Engineer: The surface this nanobody covers is a patch of helix, strand and loop on a BRCT domain-containing protein from Neobacillus.

The target sequence, possibly one domain of the protein, is: MFDDNHTFFDKIIVFIGELQQLEIKTAMQKVVDLGGVIKSGVSSKTHYLVIGIQDKSLVCEDGLSTEGEKAYDLINKEINIKVINESQFMSLIGYL

The starting nanobody is: EVQLVESGGGLVQAGGSLRLSCVASGITLKDNLLAWYRQPPGNERDWVATIIDSIIRYADSVKGRFTVSRDNAKNTLYLQMNSLEPEDTATYYCWDNWYRIWGQGTLVTVSS

Here is the predicted structure of the unmutated complex.
């Protein structure tokens, strides 16, 4: 059931990595169409972090990108960021 | 309703091992970011480990000794704790990031 108060409405969303089912640019446009705001980097103001597939050539020794490490550091300090995978994202934008 | 229930805590000698479980009911854990935290007696709750999909991170103090895993068929999060030290004594909690819910905790006491 959807109304004008979609989960992403007036929320800041950041993507880390690539999605398998949708081009990242298309995913970003879907967020904007739903009233969300796209940012390139994770901060304490981020509401949702979408975790896709990480490019192994760009990850640190622990297997995470620099942005991924920043996100986990913020979450570990009880910052109010919700982390979702591609499956959850696709469901929220109505593709499932 | 929606619940997380930890189990597997107890008294163990230093150098020993324990396996903690966190069983969810009313929600499915599969896609959510999940975490283990611990609260030592008289102290604040500290982060231990986080898992989403195949991405797992550990606090420096537990790296190499603790292992997180998840069994989606049983809707259960696990924490395998090896080479336990007295400083690992704490009540251990599981946490679901999406629902922002905590379990009730399970006490681990490591004696020297």
């Amino acid at each position: 059931m959807f109304d004008d108060n979609h989960t992403f409405f007036d929320k800041i969303i950041v993507f880390i990595g690539e999605l398998q089912q949708l081009e990242i640019k298309t995913a970003m446009q879907k967020v904007v169409d739903l009233g969300g705001v796209i940012k390139s980097g994770v901060s304490s103001k981020t509401h949702y972090l979408v975790i896709g597939i990480q490019d192994k050539s760009l990850v640190c020794e622990d297997g995470l990108s620099t942005e991924g490490e920043k996100a986990y550091d913020l979450i570990n300090k009880e910052i109010n960021i919700k982390v979702i995978n591609e499956s959850q994202f696709m469901s929220l934008i109505g593709y499932l | 309703e929606v619940q997380l229930v930890e189990s597997g805590g107890g008294l163990v000698q230093a150098g020993g091992s324990l396996r903690l479980s966190c069983v969810a009911s009313g929600i499915t854990l599969k896609d959510n970011l999940l975490a283990w935290y611990r609260q030592p007696p008289g102290n604040e709750r500290d982060w231990v480990a986080t898992i989403i999909d195949s991405i797992i991170r550990y606090a420096d103090s537990v790296k190499g000794r603790f292992t997180v895993s998840r069994d989606n068929a049983k809707n259960t999060l696990y924490l395998q704790m090896n080479s336990l030290e007295p400083e690992d004594t704490a009540t251990y909690y599981c946490w679901d990031n999406w629902y922002r819910i905590w379990g009730q905790g399970t006490l681990v006491t490591v004696s020297s």

How do they meet?

Analyst: Every structure and outcome here is predicted rather than measured. Numbering is sequential along each chain, with no antibody scheme. The binder's CDR3 lies along the target's N80 to I84, with N97 and W98 hydrogen bonding to the backbone. CDR1 and CDR2 reach the target's Y72, V83 and N85, and the binder's R57 forms salt bridges with D62 and D73.

Engineer: What does N32G/R57Q do, in CDR1 and CDR2?

Analyst: It ranks far worse, with no reliable pose. The binder's N32 only grazes the target's Q88, while R57 pairs with acids and rests on L64 and Y72. Glutamine removes that charge and glycine may loosen CDR1, so either could be responsible.

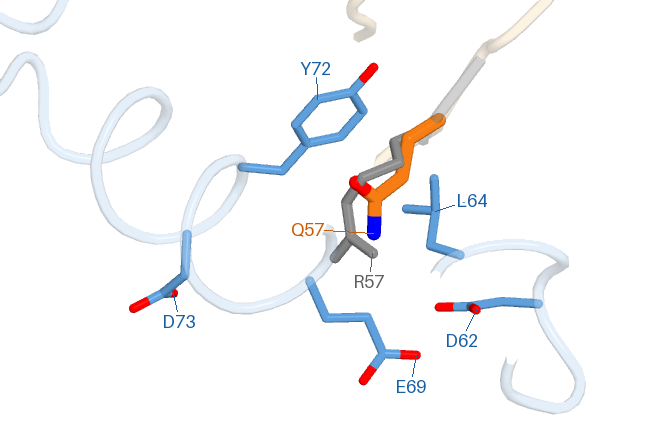
R57Q beside the target's D62, L64, Y72 and D73, with the old side chain gray, the new one orange and target residues blue. Dashes in these pictures mark polar contacts in a single prediction; the text follows the consensus of the predictions, so the two can differ.

Engineer: And I52F, in CDR2?

Analyst: It comes out ahead in the prediction and becomes the working design. Isoleucine touches the target's V83 and I84; phenylalanine keeps those and adds I51 and N85. The larger ring probably covers this mostly hydrophobic patch more fully.

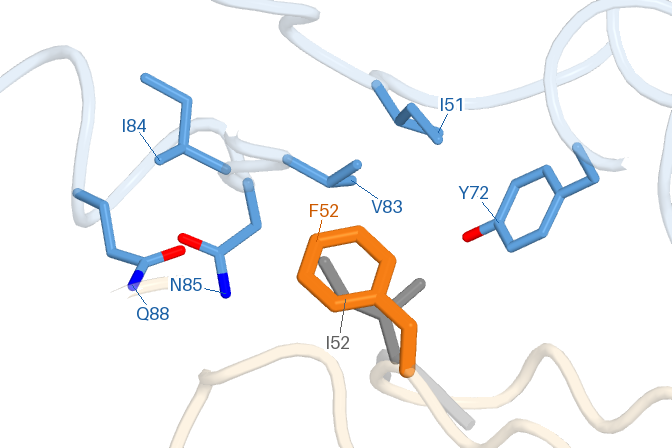
I52F with the target's I51, V83, I84 and N85.

Engineer: How does R57Y/N97L fare, spanning CDR2 and CDR3?

Analyst: It is a large predicted loss, and the binder finds no convincing placement. Tyrosine gives up salt bridges to the target's D62, E69 and D73. Leucine cannot reproduce the hydrogen bonds from N97 to the backbone of I81 and V83. This pair alone cannot tell us which matters.

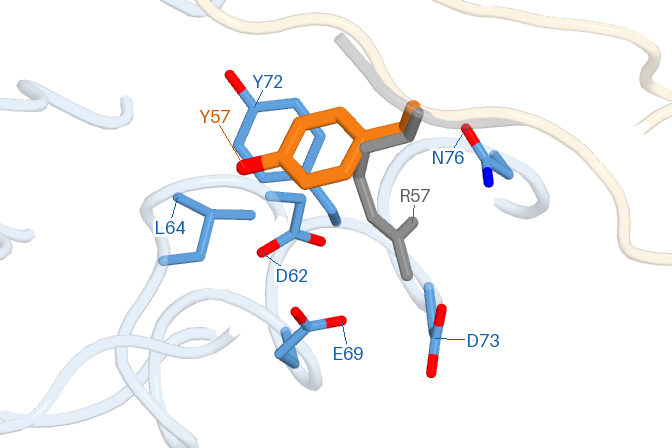
R57Y laid onto the earlier pose, near the target's D62, E69, Y72 and D73.

Engineer: What about R57I by itself?

Analyst: That ranks far worse than the working design. The binder adopts a different pose, with I57 against the target's K25. Presumably a short, branched hydrocarbon offers too little to replace arginine among the acids D62, E69 and D73 in this design.

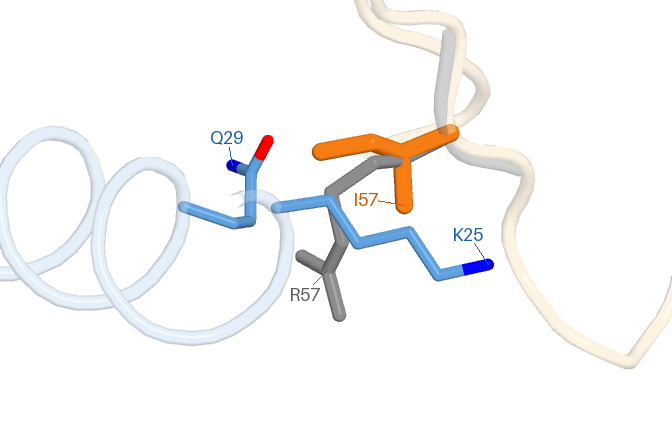
R57I near the target's K25 and Q29, with the old binder laid onto the new pose.

Engineer: And D53S/N97A, in CDR2 and CDR3?

Analyst: The pair is expected to reduce affinity sharply, and no dependable pose emerges. The binder's D53 hydrogen bonds to the target's N85, which the shorter serine may not reach. Alanine has no amide for the backbone of I81 and V83. Both losses could contribute.

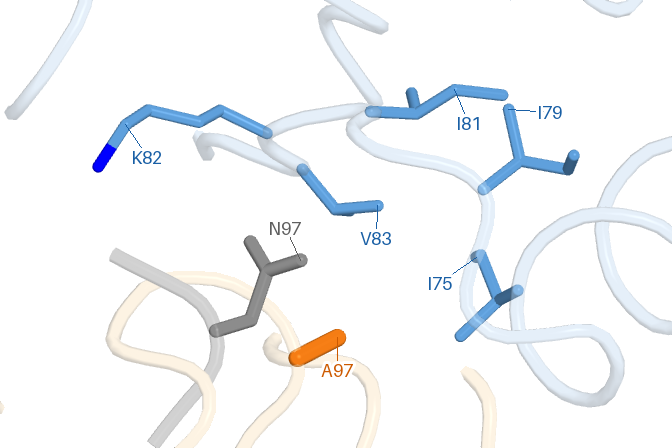
N97A with the target's I81, K82 and V83.

Engineer: What happens with R100K, in CDR3?

Analyst: It ranks about level, so the working design keeps R100. Arginine hydrogen bonds to the backbone of the target's N80 and sits near the like charge of K82. Lysine still touches both, but bonds to the backbone of I81 instead. One long cation seems to serve much like another.

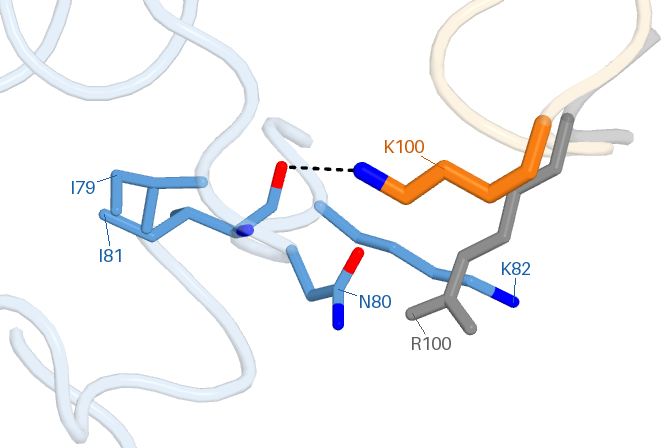
R100K with the target's N80, I81 and K82.

Engineer: And R57Y/R100Q together?

Analyst: This variant ranks better and is the new working design. Y57 trades the salt bridges for a hydrogen bond to the target's D73 and broad packing across D62, L64, E69 and Y72. Q100 bonds to the backbone of I79 and removes the positive charge beside K82, which may ease repulsion. Neither substitution can take sole credit, but position 57 evidently need not be charged. That casts suspicion on N97L in the earlier pairing.

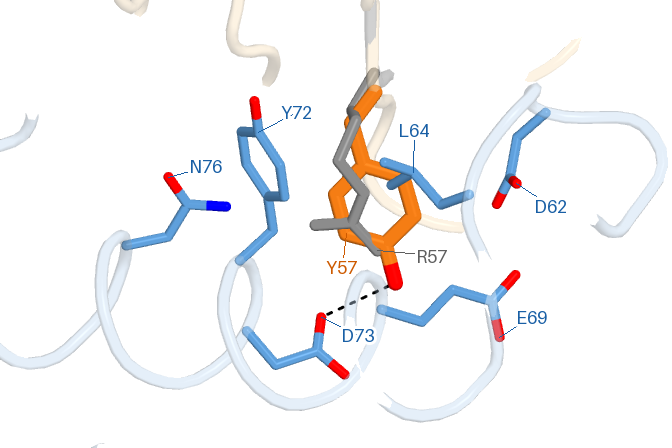
R57Y with the target's D62, L64, E69, Y72 and D73.

Engineer: What does T50R/Y57P do, both in CDR2?

Analyst: It gives a predicted gain, and both substitutions carry forward. R50 still rests on the target's Y72 but lacks threonine's hydrogen bond to N76. P57 touches only D62 and Y72, losing the bond to D73. Elsewhere, the binder's D31 gains a hydrogen bond to N85. The local contacts do not explain the gain; proline might stiffen the loop, or arginine might suit the acidic surroundings.

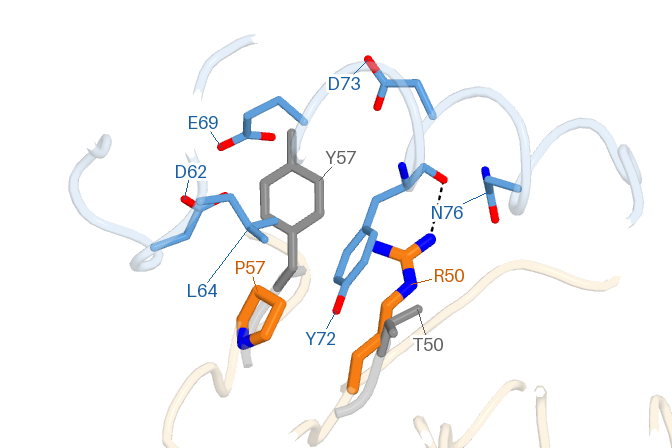
T50R/Y57P with the target's D62, Y72, D73 and N76.

Engineer: Staying in CDR2, how about F52N/P57W?

Analyst: It falls far behind in the prediction. N52 hydrogen bonds to the target's Y72 but abandons the patch around I51, V83 and I84. W57 lies against L64 and Y72, and the binder's D31 loses N85. Uncovering the hydrophobic patch is a plausible cause, though tryptophan's bulk may share the blame.

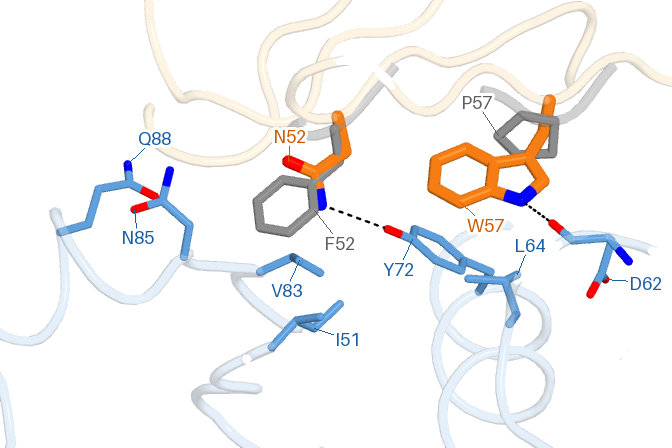
F52N/P57W with the target's I51, L64, Y72 and V83.

Engineer: And R50L/Q100D, in CDR2 and CDR3?

Analyst: The predicted loss is large. Leucine still contacts the target's Y72, while D100 only brushes N80 and K82, where glutamine sits against N80. The binder's D31 and D53 also stop packing against N85. Both substitutions make the binder more negative, which may suit this acid-rich target poorly.

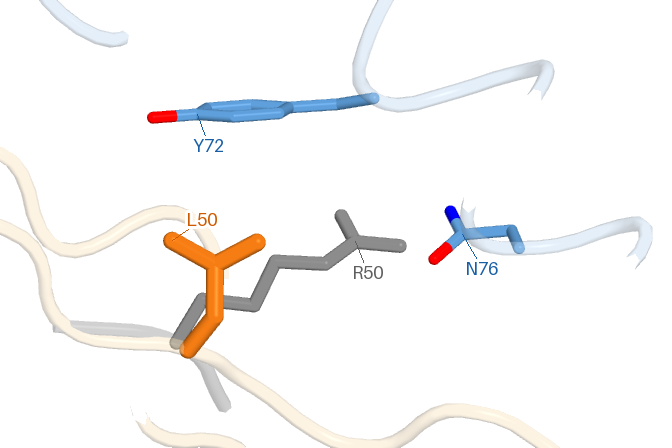
R50L with the target's Y72 and N76.

Engineer: What comes of W95E/W98M, in CDR3?

Analyst: It ranks far worse. W95 rests on the target's I75, whereas glutamate makes no lasting contact. M98 keeps the backbone hydrogen bond to K82 but loses tryptophan's packing against Y48, K82, I84 and L92. The broad rings seem to supply nonpolar surface that these replacements cannot, though their shares are unresolved.

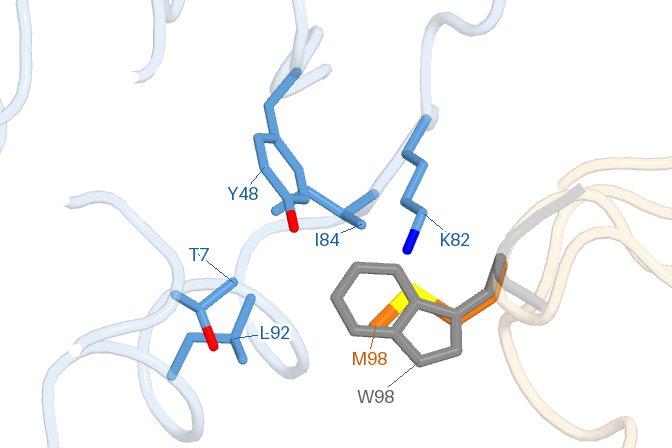
W98M with the target's Y48, K82, I84 and L92.

Engineer: How does R50T/I55R do, within CDR2?

Analyst: It is expected to reduce affinity substantially. The restored threonine scarcely reaches the target's Y72 and N76. R55 hydrogen bonds to the backbone of L58 and C60 and still touches L64, but leaves isoleucine's place against I51 and G63. The binder's L33 also loses Y72. The new bonds apparently fail to make up for the lost packing.

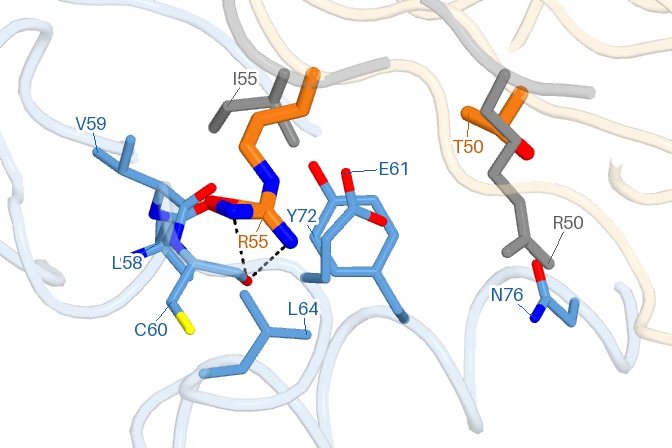
R50T/I55R with the target's L58, C60, L64 and Y72.

Engineer: And L33Y, in CDR1?

Analyst: It comes out far behind in the prediction. Tyrosine keeps leucine's contacts with the target's Y72 and V83 and adds I75, while the binder's D53 no longer packs against N85. The contacts hardly explain so large a drop; perhaps the ring crowds a space sized for leucine.

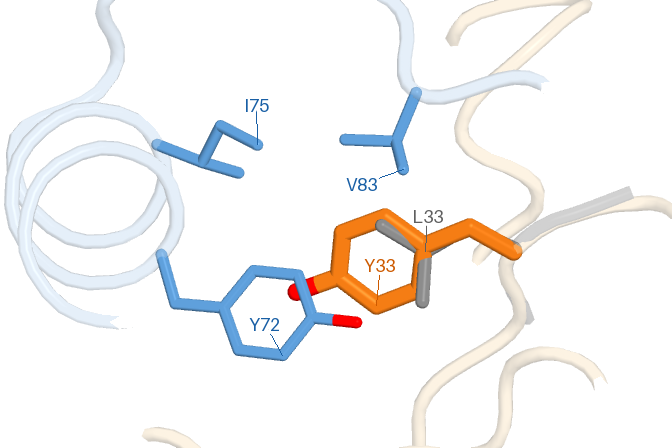
L33Y with the target's Y72, I75 and V83.

Engineer: What about its neighbour, N32D?

Analyst: That ranks far worse. Aspartate preserves the hydrogen bond to the target's Q88, but the binder's D31 loses N85 and its framework D46 loses N76. A new negative charge next to D31 may unsettle the loop.

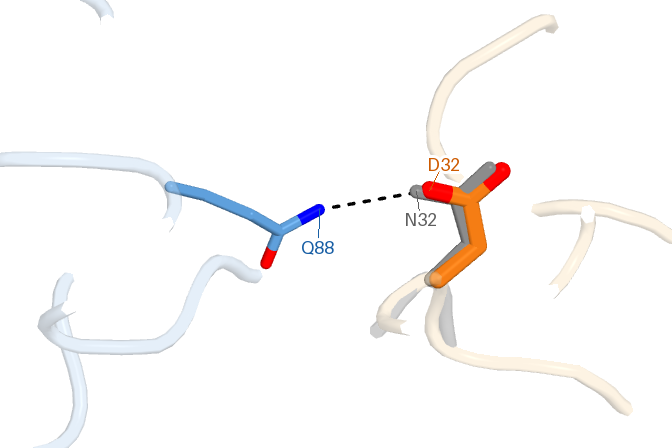
N32D with the target's Q88.

Engineer: And F52D/Q100F, in CDR2 and CDR3?

Analyst: It brings a large predicted loss, with no credible pose. Aspartate puts a charge where F52 covers the target's I51, V83 and I84, and phenylalanine replaces a polar side chain beside N80. The former looks costlier, given the pattern at position 52, but it is not isolated.

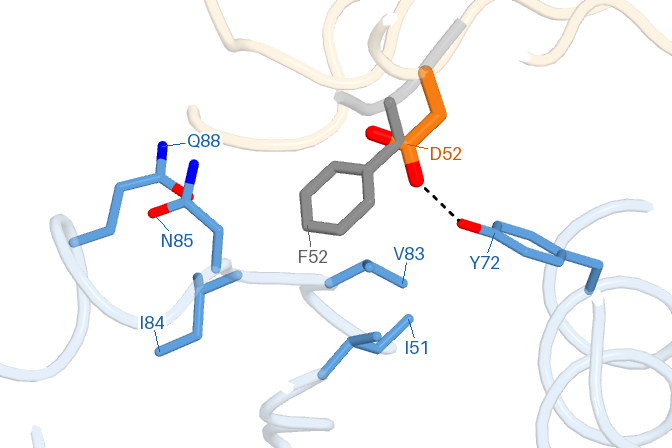
F52D with the target's I51, V83, I84 and N85.

Engineer: What does N97K do, in CDR3?

Analyst: It ranks far worse, and the complex has no trustworthy pose. Asparagine's compact amide can both donate and accept hydrogen bonds, suiting the target's backbone at I81 and V83. Lysine is longer, only donates, and would bring positive charge near K82. This single substitution supports N97 as an anchor.

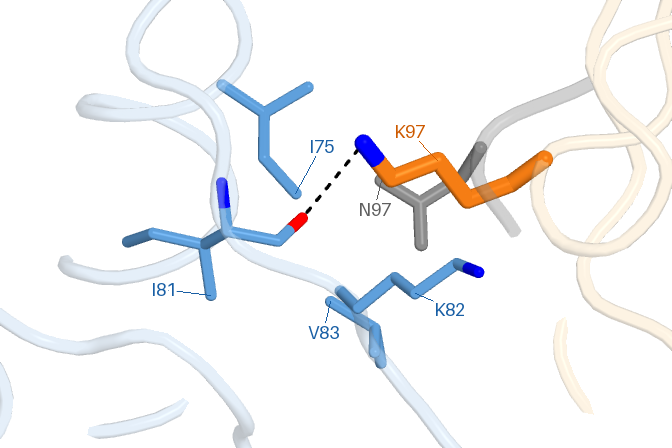
N97K with the target's I81, K82 and V83.

Engineer: Which design is best overall?

Analyst: The working design, carrying T50R/I52F/R57P/R100Q. It ranks far better than the start, and its interface is confidently predicted.

Its sequence is: EVQLVESGGGLVQAGGSLRLSCVASGITLKDNLLAWYRQPPGNERDWVARIFDSIIPYADSVKGRFTVSRDNAKNTLYLQMNSLEPEDTATYYCWDNWYQIWGQGTLVTVSS

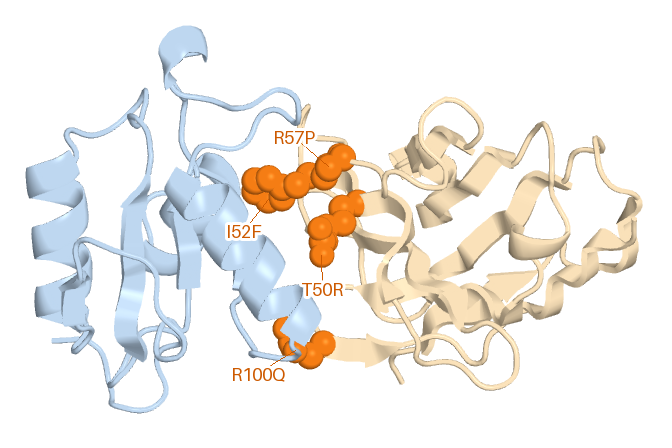
The final complex, with the target pale blue, the binder pale orange and side chains that differ from the start as orange spheres.

Engineer: So what does this target want from a binder?

Analyst: The predictions favor hydrophobic cover around a precise polar anchor. That means asparagine at binder position 97 for the backbone of the target's I81 and V83, phenylalanine at 52 over I51, V83 and I84, and leucine at 33 against Y72 and V83. On the evidence of paired substitutions, they also favor tryptophans at 95 and 98, isoleucine at 55 and neutral glutamine at 100. The binder's D31, N32 and D53 supply hydrogen bonds to the target's N85 and Q88.

Position 57 depends on context: arginine, tyrosine with Q100, and proline with R50 all serve, the last ranking best. The predictions argue against isoleucine there, tyrosine at 33, aspartate at 32 and replacing N97, and less directly against polar side chains at 52 or further acids at the interface.